Researcher: The binder covers a stretch of strands and neighbouring loops on the minor tail protein of an unclassified Laroyevirus.

The target, possibly one domain of that protein, is: MIRVELEVMPAARVAEDAVSASQLFPFPPRVGDALELESTGQRLTVKTATWMIPDHGDEEIYLHVRLI

The starting design, a 79-residue minibinder, is: SVLLKKEEYPKIRQTIFLSIWRVRKAEVLLGLEPLSDDELVEVVFGIVVEFMDENGIKYSDEDLDWVRRSIRKMIDIMN

Folding the sequences together gives this model.
Amino acid sequence: MIRVELEVMPAARVAEDAVSASQLFPFPPRVGDALELESTGQRLTVKTATWMIPDHGDEEIYLHVRLI
Amino acid sequence: SVLLKKEEYPKIRQTIFLSIWRVRKAEVLLGLEPLSDDELVEVVFGIVVEFMDENGIKYSDEDLDWVRRSIRKMIDIMN
Repeated sequence: MIRVELEVMPAARVAEDAVSASQLFPFPPRVGDALELESTGQRLTVKTATWMIPDHGDEEIYLHVRLI
Repeated sequence: SVLLKKEEYPKIRQTIFLSIWRVRKAEVLLGLEPLSDDELVEVVFGIVVEFMDENGIKYSDEDLDWVRRSIRKMIDIMN
């Protein structure tokens, strides 16, 4: 499982408050993939996917995904 | 020495993101001059430390340095 941190970019936001999720995926999303957020009903596209390589403690590698 | 546990990193990162977003949103809604990135780091740092204290998360000075670096990293990502 891979930890993926989802960020909905300002241009894609429907709600007034921030939308962010940290979830485990069986495999990493890729640029161009469609993700549907059932909480908001939005279908968003992966604009960027950045592997984050930690250097502190036992923090695990994770993927930061920006959605439009 | 590092005291943060593996399960705490995602929670702290989410708190960092939400705090940055809420401060920036408040600036826009209230018509305030935006904080510099350095000022924003310090405001968010205070919020994150309070979050860790309220949730019984133990941290060292080394962990606090990581929190500051993580806040700055998140600001850069969100820009």

Modeller: That surface mixes acidic and nonpolar side chains, and the binder meets it mainly with helices 1 and 3. Every structure and outcome here is a computed estimate, not a measurement. Residues are the binder's unless I call them the target's.

Researcher: Should I expect p.Asp63Thr with p.Trp66Asn to leave binding intact, or alter it?

Modeller: Alter it, much for the worse, in the prediction. In helix 3, Asp63 hydrogen-bonds to target His56, while Trp66 lies against target His56 and Glu59. The mutant has no reliable placement, perhaps because the new side chains cannot hold that loop.

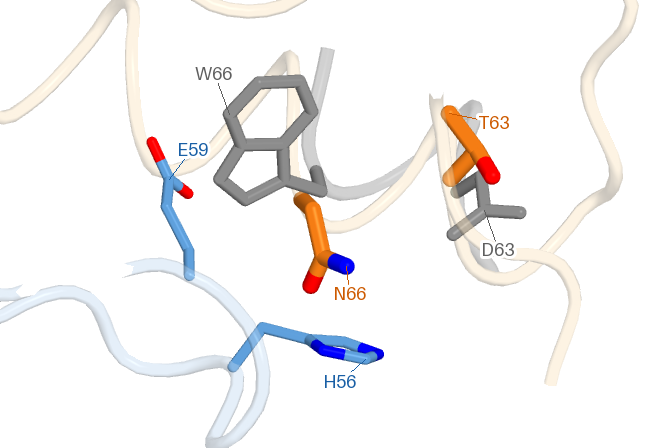
The changes p.Trp66Asn and p.Asp63Thr, with old side chains gray, new ones orange, and target His56 and Glu59 blue. These views use one predicted model apiece and draw its polar contacts as dashes; the description keeps to bonds found in a majority of the models.

Researcher: Does p.Arg22Ile with p.Ile77Tyr leave binding unchanged?

Modeller: No, predicted binding goes down. Tyr77 gains a hydrogen bond to target Thr50 but loses Ile77's backbone bond to target Arg66, and Trp66 lets go of target Glu59. Position 22 makes no lasting contact either way.

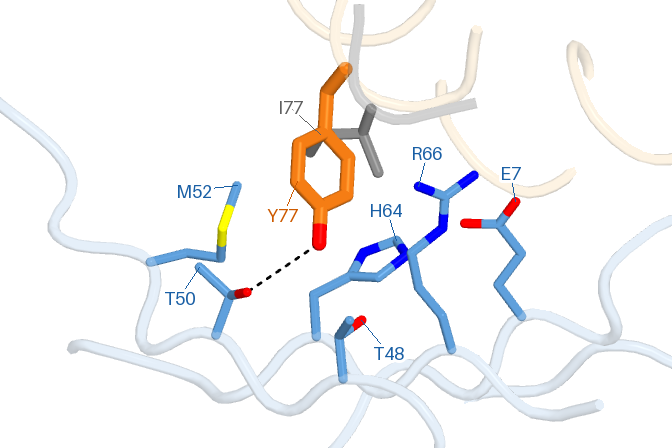
The change p.Ile77Tyr beside target Thr50, His64 and Arg66.

Researcher: Evaluate p.Phe17Asn with p.Asn79Pro against the running best.

Modeller: It probably underperforms. Phe17, in helix 1, covers target Glu7, Ala18 and Ser20, whereas the small, polar Asn17 only grazes that serine. Lost packing seems the likelier cause, since Asn79 has little contact to lose.

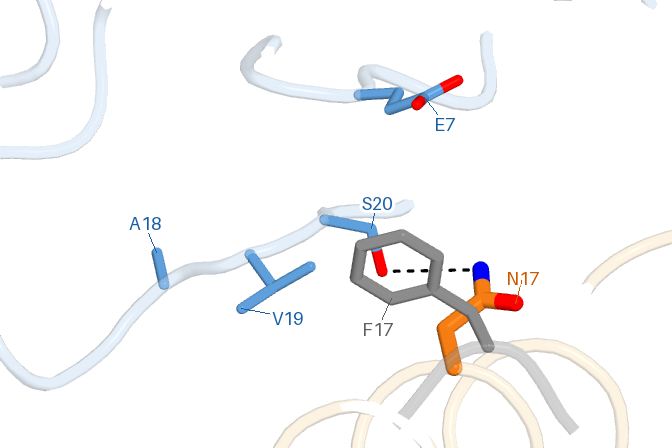
The change p.Phe17Asn beside target Glu7, Ala18 and Ser20.

Researcher: Sort the mutant with p.Leu4His, p.Lys6Arg, p.Pro10Asn and p.Gln14Leu: stronger, weaker or no different?

Modeller: A far weaker binder, as modelled. In the running best, Lys6 forms a salt bridge with target Glu60, and Pro10 rests against target Arg3. The mutant's position is too uncertain to single out a cause.

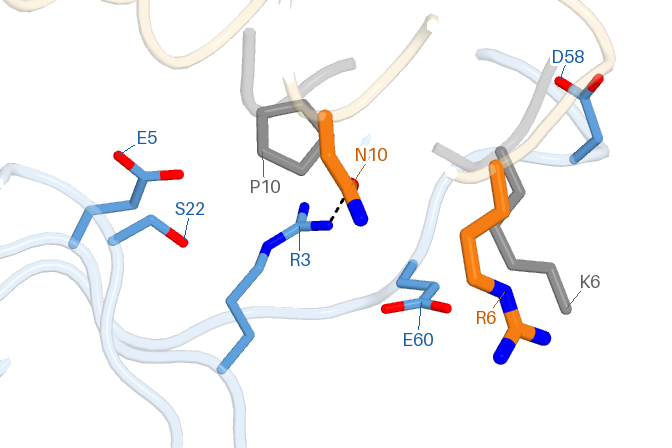
The changes p.Pro10Asn and p.Lys6Arg near target Arg3, Asp58 and Glu60.

Researcher: Should I expect binding to stay intact with p.Tyr9Phe and p.Glu62Asp?

Modeller: Yes, it is predicted to be about the same. Phe9 sits against target His56 and Glu59 as tyrosine does, suggesting the hydroxyl is dispensable. The shorter Asp62 hardly reaches target His56. The starting design remains the running best.

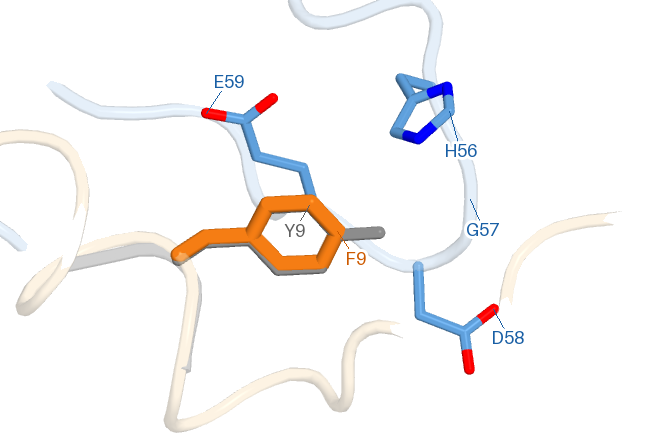
The change p.Tyr9Phe beside target His56 and Glu59.

Researcher: Do p.Lys6Ala, p.Trp21Tyr, p.Asp37Glu and p.Glu62Lys leave binding unchanged?

Modeller: No, computed binding goes up, and all four enter the running best. Trp21 lies along target Arg13, Glu16, Asp17 and Ala18. Tyr21 keeps that alanine, reaches target Met9 and Pro10, and hydrogen-bonds to the proline's backbone. Gln14, Phe17 and Leu18 also gain packing. A better-seated helix 1 may outweigh contacts lost at positions 6, 62 and 66, though no single change can take credit.

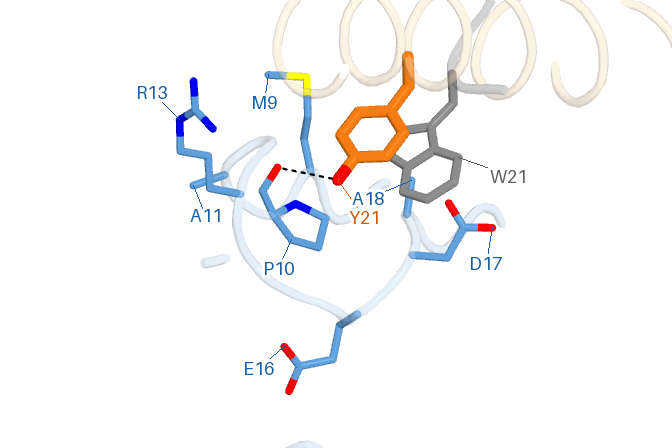
The change p.Trp21Tyr among target Met9, Pro10, Arg13 and Ala18.

Researcher: How does p.Tyr9Leu with p.Arg69Gly compare with the running best?

Modeller: It probably falls far short, and no dependable complex emerges. It removes the ring against target His56 and Glu59, and Arg69's salt bridge to target Asp55. Glycine may also loosen helix 3.

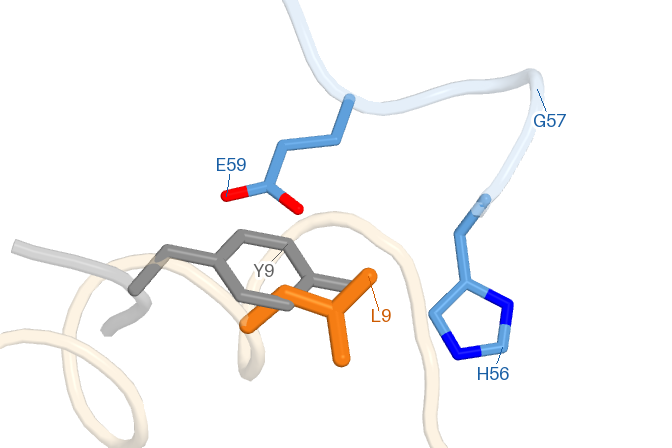
The change p.Tyr9Leu near target His56, Gly57 and Glu59.

Researcher: Stronger, weaker or the same: where do p.Pro10Thr, p.Gln14Ser, p.Arg69Lys and p.Ile77Phe together belong?

Modeller: Weaker, by prediction. Ser14 hydrogen-bonds to target Arg3 and Glu5, and Phe77 meets target Thr50, Met52 and His64. But the binder shifts, losing Gln14's hold on target Ser20 and Val2's on target His56 and Gly57. The new contacts apparently do not compensate.

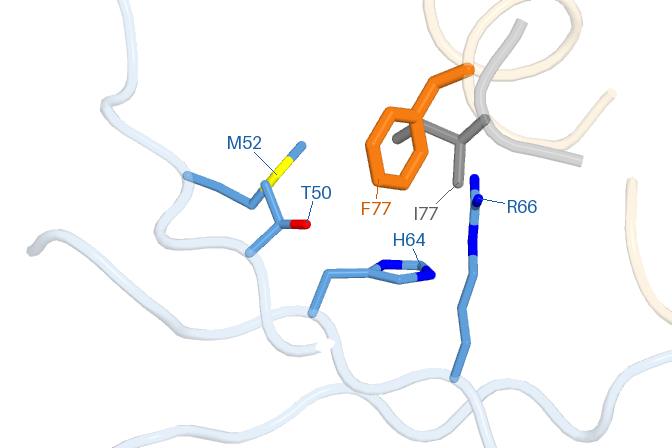
The change p.Ile77Phe beside target Thr50, Met52, His64 and Arg66.

Researcher: Should I expect p.Leu3Asn with p.Met74Lys to preserve binding or alter it?

Modeller: Alter it for the better, the prediction says, so both carry forward. Met74, in helix 3, only brushes target Glu7 and His64; Lys74 forms a salt bridge with the first and a hydrogen bond with the second. That charge match plausibly explains the gain, as position 3 has no stable contact, and it comes despite Arg69 losing its bridge to target Asp55.

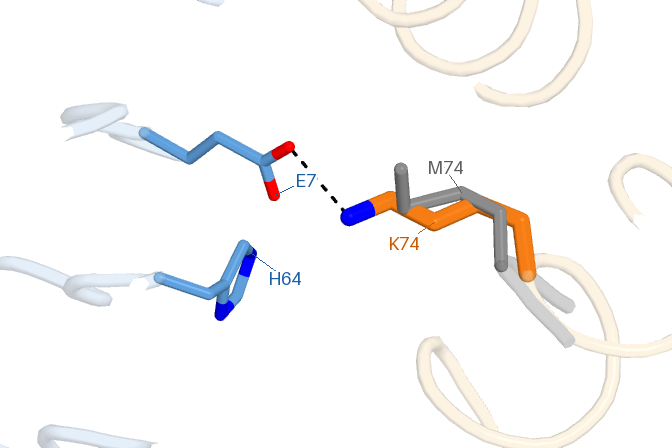
The change p.Met74Lys beside target Glu7 and His64.

Researcher: Is binding unchanged by p.Arg13Phe with p.Phe17Asn?

Modeller: No, expected binding drops sharply, and the mutant cannot be placed with confidence. Binder Arg13 pairs with target Glu5 and Glu59 and leans on target Tyr62. Phenylalanine cannot supply that charge, and position 17 loses its ring as well.

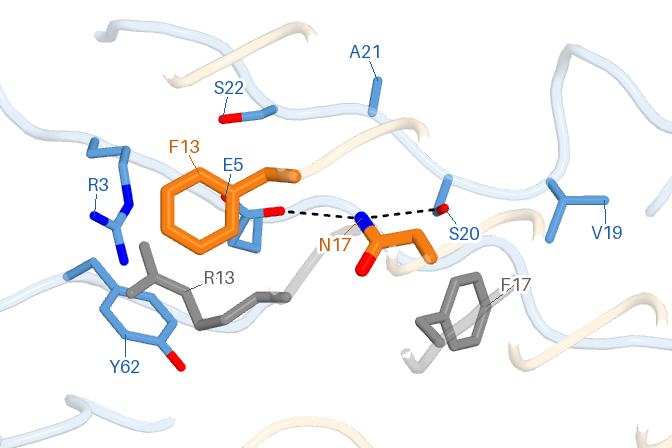
The changes p.Phe17Asn and p.Arg13Phe near target Glu5, Ser20 and Tyr62.

Researcher: Evaluate p.Arg13Lys with p.Phe17Met against the running best.

Modeller: It probably underperforms by a wide margin. Lys13 keeps the salt bridge to target Glu59 but not to target Glu5. Met17 meets target Glu5, Val19 and His64 instead of the ring's partners, and the binder moves. Keeping charge and hydrophobicity seems insufficient without the shapes.

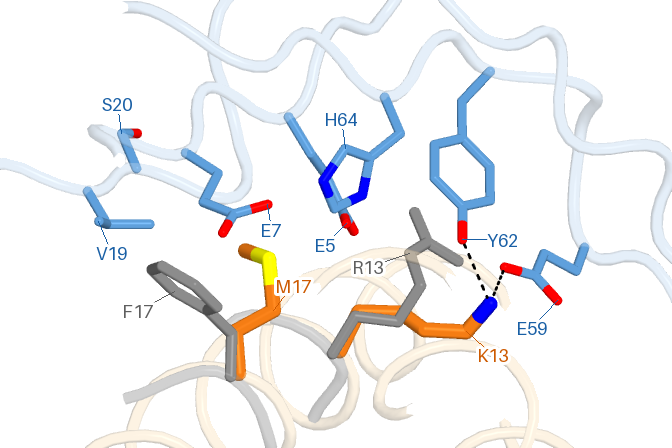
The changes p.Phe17Met and p.Arg13Lys among target Glu5, Val19, Glu59 and Tyr62.

Researcher: Sort p.Gly46Pro with p.Met52Leu: stronger, weaker or no different?

Modeller: A stronger binder, as computed, and both join the running best. These helix 2 positions have no steady contact before or after, yet Trp66 regains a hydrogen bond to target Glu59 and Lys74 adds a salt bridge to target Glu5. The effect may be indirect; the contacts do not show how it arises.

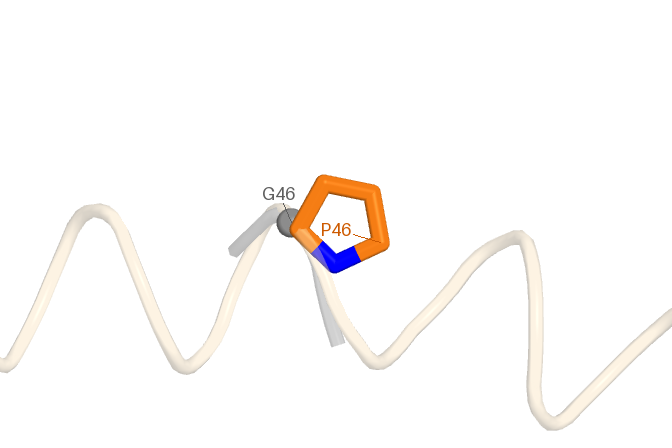
The change p.Gly46Pro, with no target residue near enough to draw.

Researcher: Should I expect p.Tyr9Leu with p.Arg22Leu to leave binding intact?

Modeller: No, expect it to be much worse. Leu9 still meets target Glu59 but not target His56, and Leu22 forfeits the salt bridge that Arg22 now makes with target Asp17. Tyr21 also loses its bond to target Pro10. Either change could be responsible.

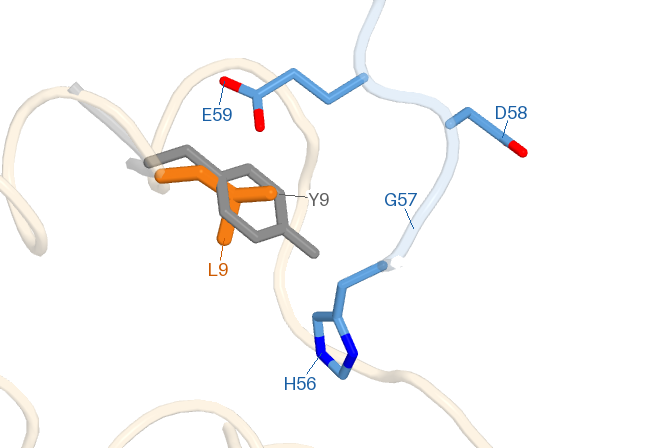
The change p.Tyr9Leu beside target His56, Asp58 and Glu59.

Researcher: Do p.Leu4Tyr, p.Tyr21Ile, p.Arg22Tyr and p.Lys74His leave binding as it is?

Modeller: No, modelled binding falls steeply, with no trustworthy arrangement on the target. Isoleucine lacks Tyr21's ring and hydroxyl, while tyrosine and mostly neutral histidine poorly replace the positive charges facing target Asp17, Glu5 and Glu7. These losses may add up.

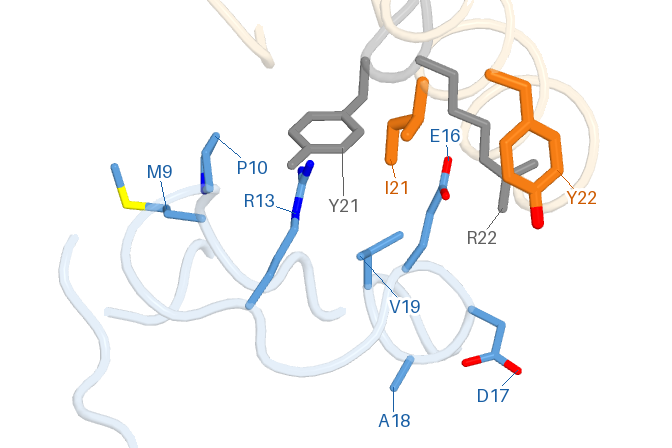
The changes p.Tyr21Ile and p.Arg22Tyr near target Met9, Pro10 and Asp17.

Researcher: Weigh p.Arg13Glu with p.Gln14Lys against the running best.

Modeller: It probably does far worse, and its placement is unresolved. Glu13 would put a negative charge by target Glu5 and Glu59, so repulsion is plausible. Replacing Gln14, which rests on target Ser20, may contribute.

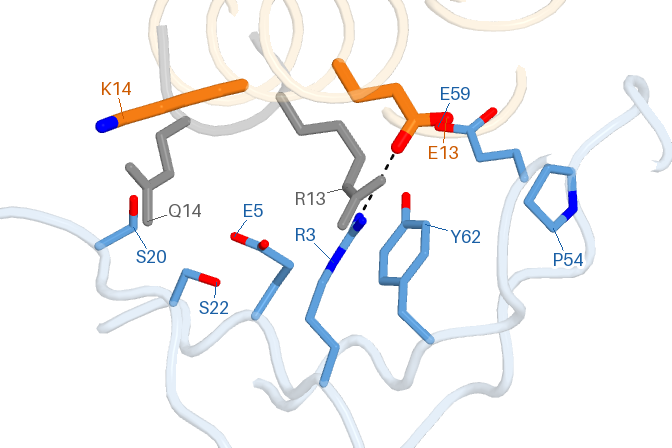
The changes p.Arg13Glu and p.Gln14Lys near target Glu5, Ser20 and Glu59.

Researcher: Which bin takes p.Lys25Gly with p.Arg69Glu: stronger, weaker or the same?

Modeller: Weaker, in the prediction. Lys25 hydrogen-bonds to the backbone of target Val14 and Glu16, whereas Gly25 merely skims that loop. Glu69 makes no lasting contact and may be repelled by target Asp55. The binder also slides out of position.

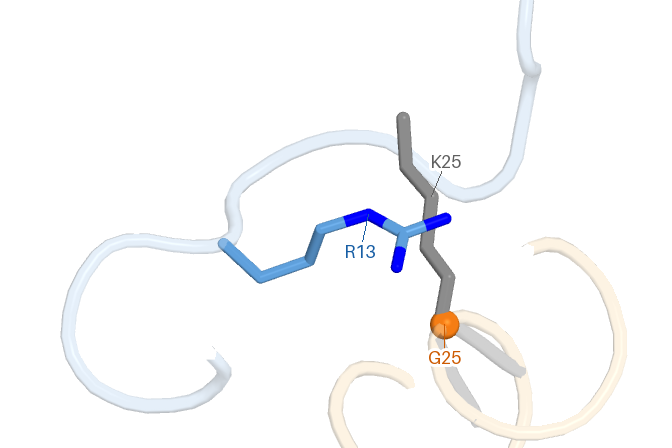
The change p.Lys25Gly near target Arg13, with the old binder laid onto the new pose.

Researcher: Should I expect p.Tyr9Arg with p.Val28Trp to preserve binding or alter it?

Modeller: Alter it, with a large predicted loss. Arg9 keeps tyrosine's neighbours and adds a salt bridge to target Asp58. However, Trp28 lacks Val28's backbone hydrogen bond to target Arg13, and Val2 and Leu29 lose their packing. The new side chains may fit these loops poorly.

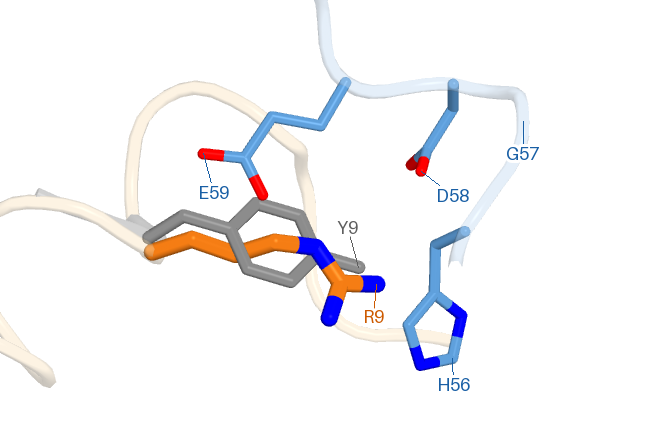
The change p.Tyr9Arg beside target His56, Asp58 and Glu59.

Researcher: Which design is best overall?

Modeller: The one carrying p.Leu3Asn, p.Lys6Ala, p.Trp21Tyr, p.Asp37Glu, p.Gly46Pro, p.Met52Leu, p.Glu62Lys and p.Met74Lys. It is predicted to be far better than the start, with a confidently modelled interface.

Its sequence is: SVNLKAEEYPKIRQTIFLSIYRVRKAEVLLGLEPLSEDELVEVVFPIVVEFLDENGIKYSDKDLDWVRRSIRKKIDIMN

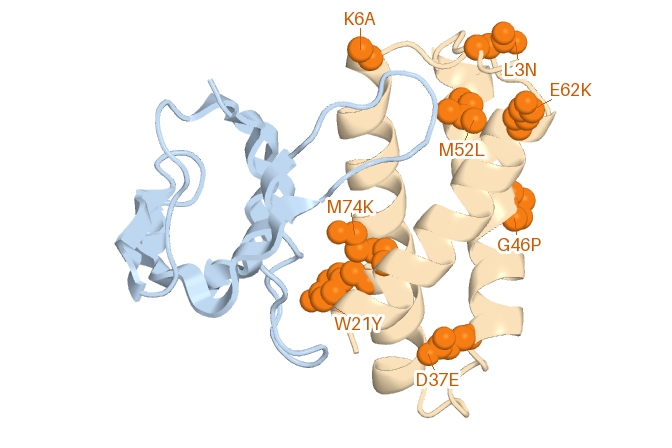
The whole final complex, with the target pale blue, the binder pale orange, and side chains that differ from the start as orange spheres.

Researcher: What does this target want from a binder?

Modeller: Every mutant combines changes, so the preferences are inferences. The predictions favor positive charge facing the target's acids: Arg13 at target Glu5 and Glu59, Lys74 at target Glu5 and Glu7, and Arg22 at target Asp17. They favor Phe17 and Tyr21 over the nonpolar target Met9 and Ala18, with Lys25 and Val28 holding the adjacent loop. Around target His56, they favor tyrosine or phenylalanine at position 9, the Trp66 ring and a hydrogen bond from Asp63.

They argue against acids at positions 13 and 69, glycine in place of contacting helix residues, and non-aromatic replacements for those rings. Even conservative changes, or ones that add contacts, fare worse here when the binder shifts away from its existing partners.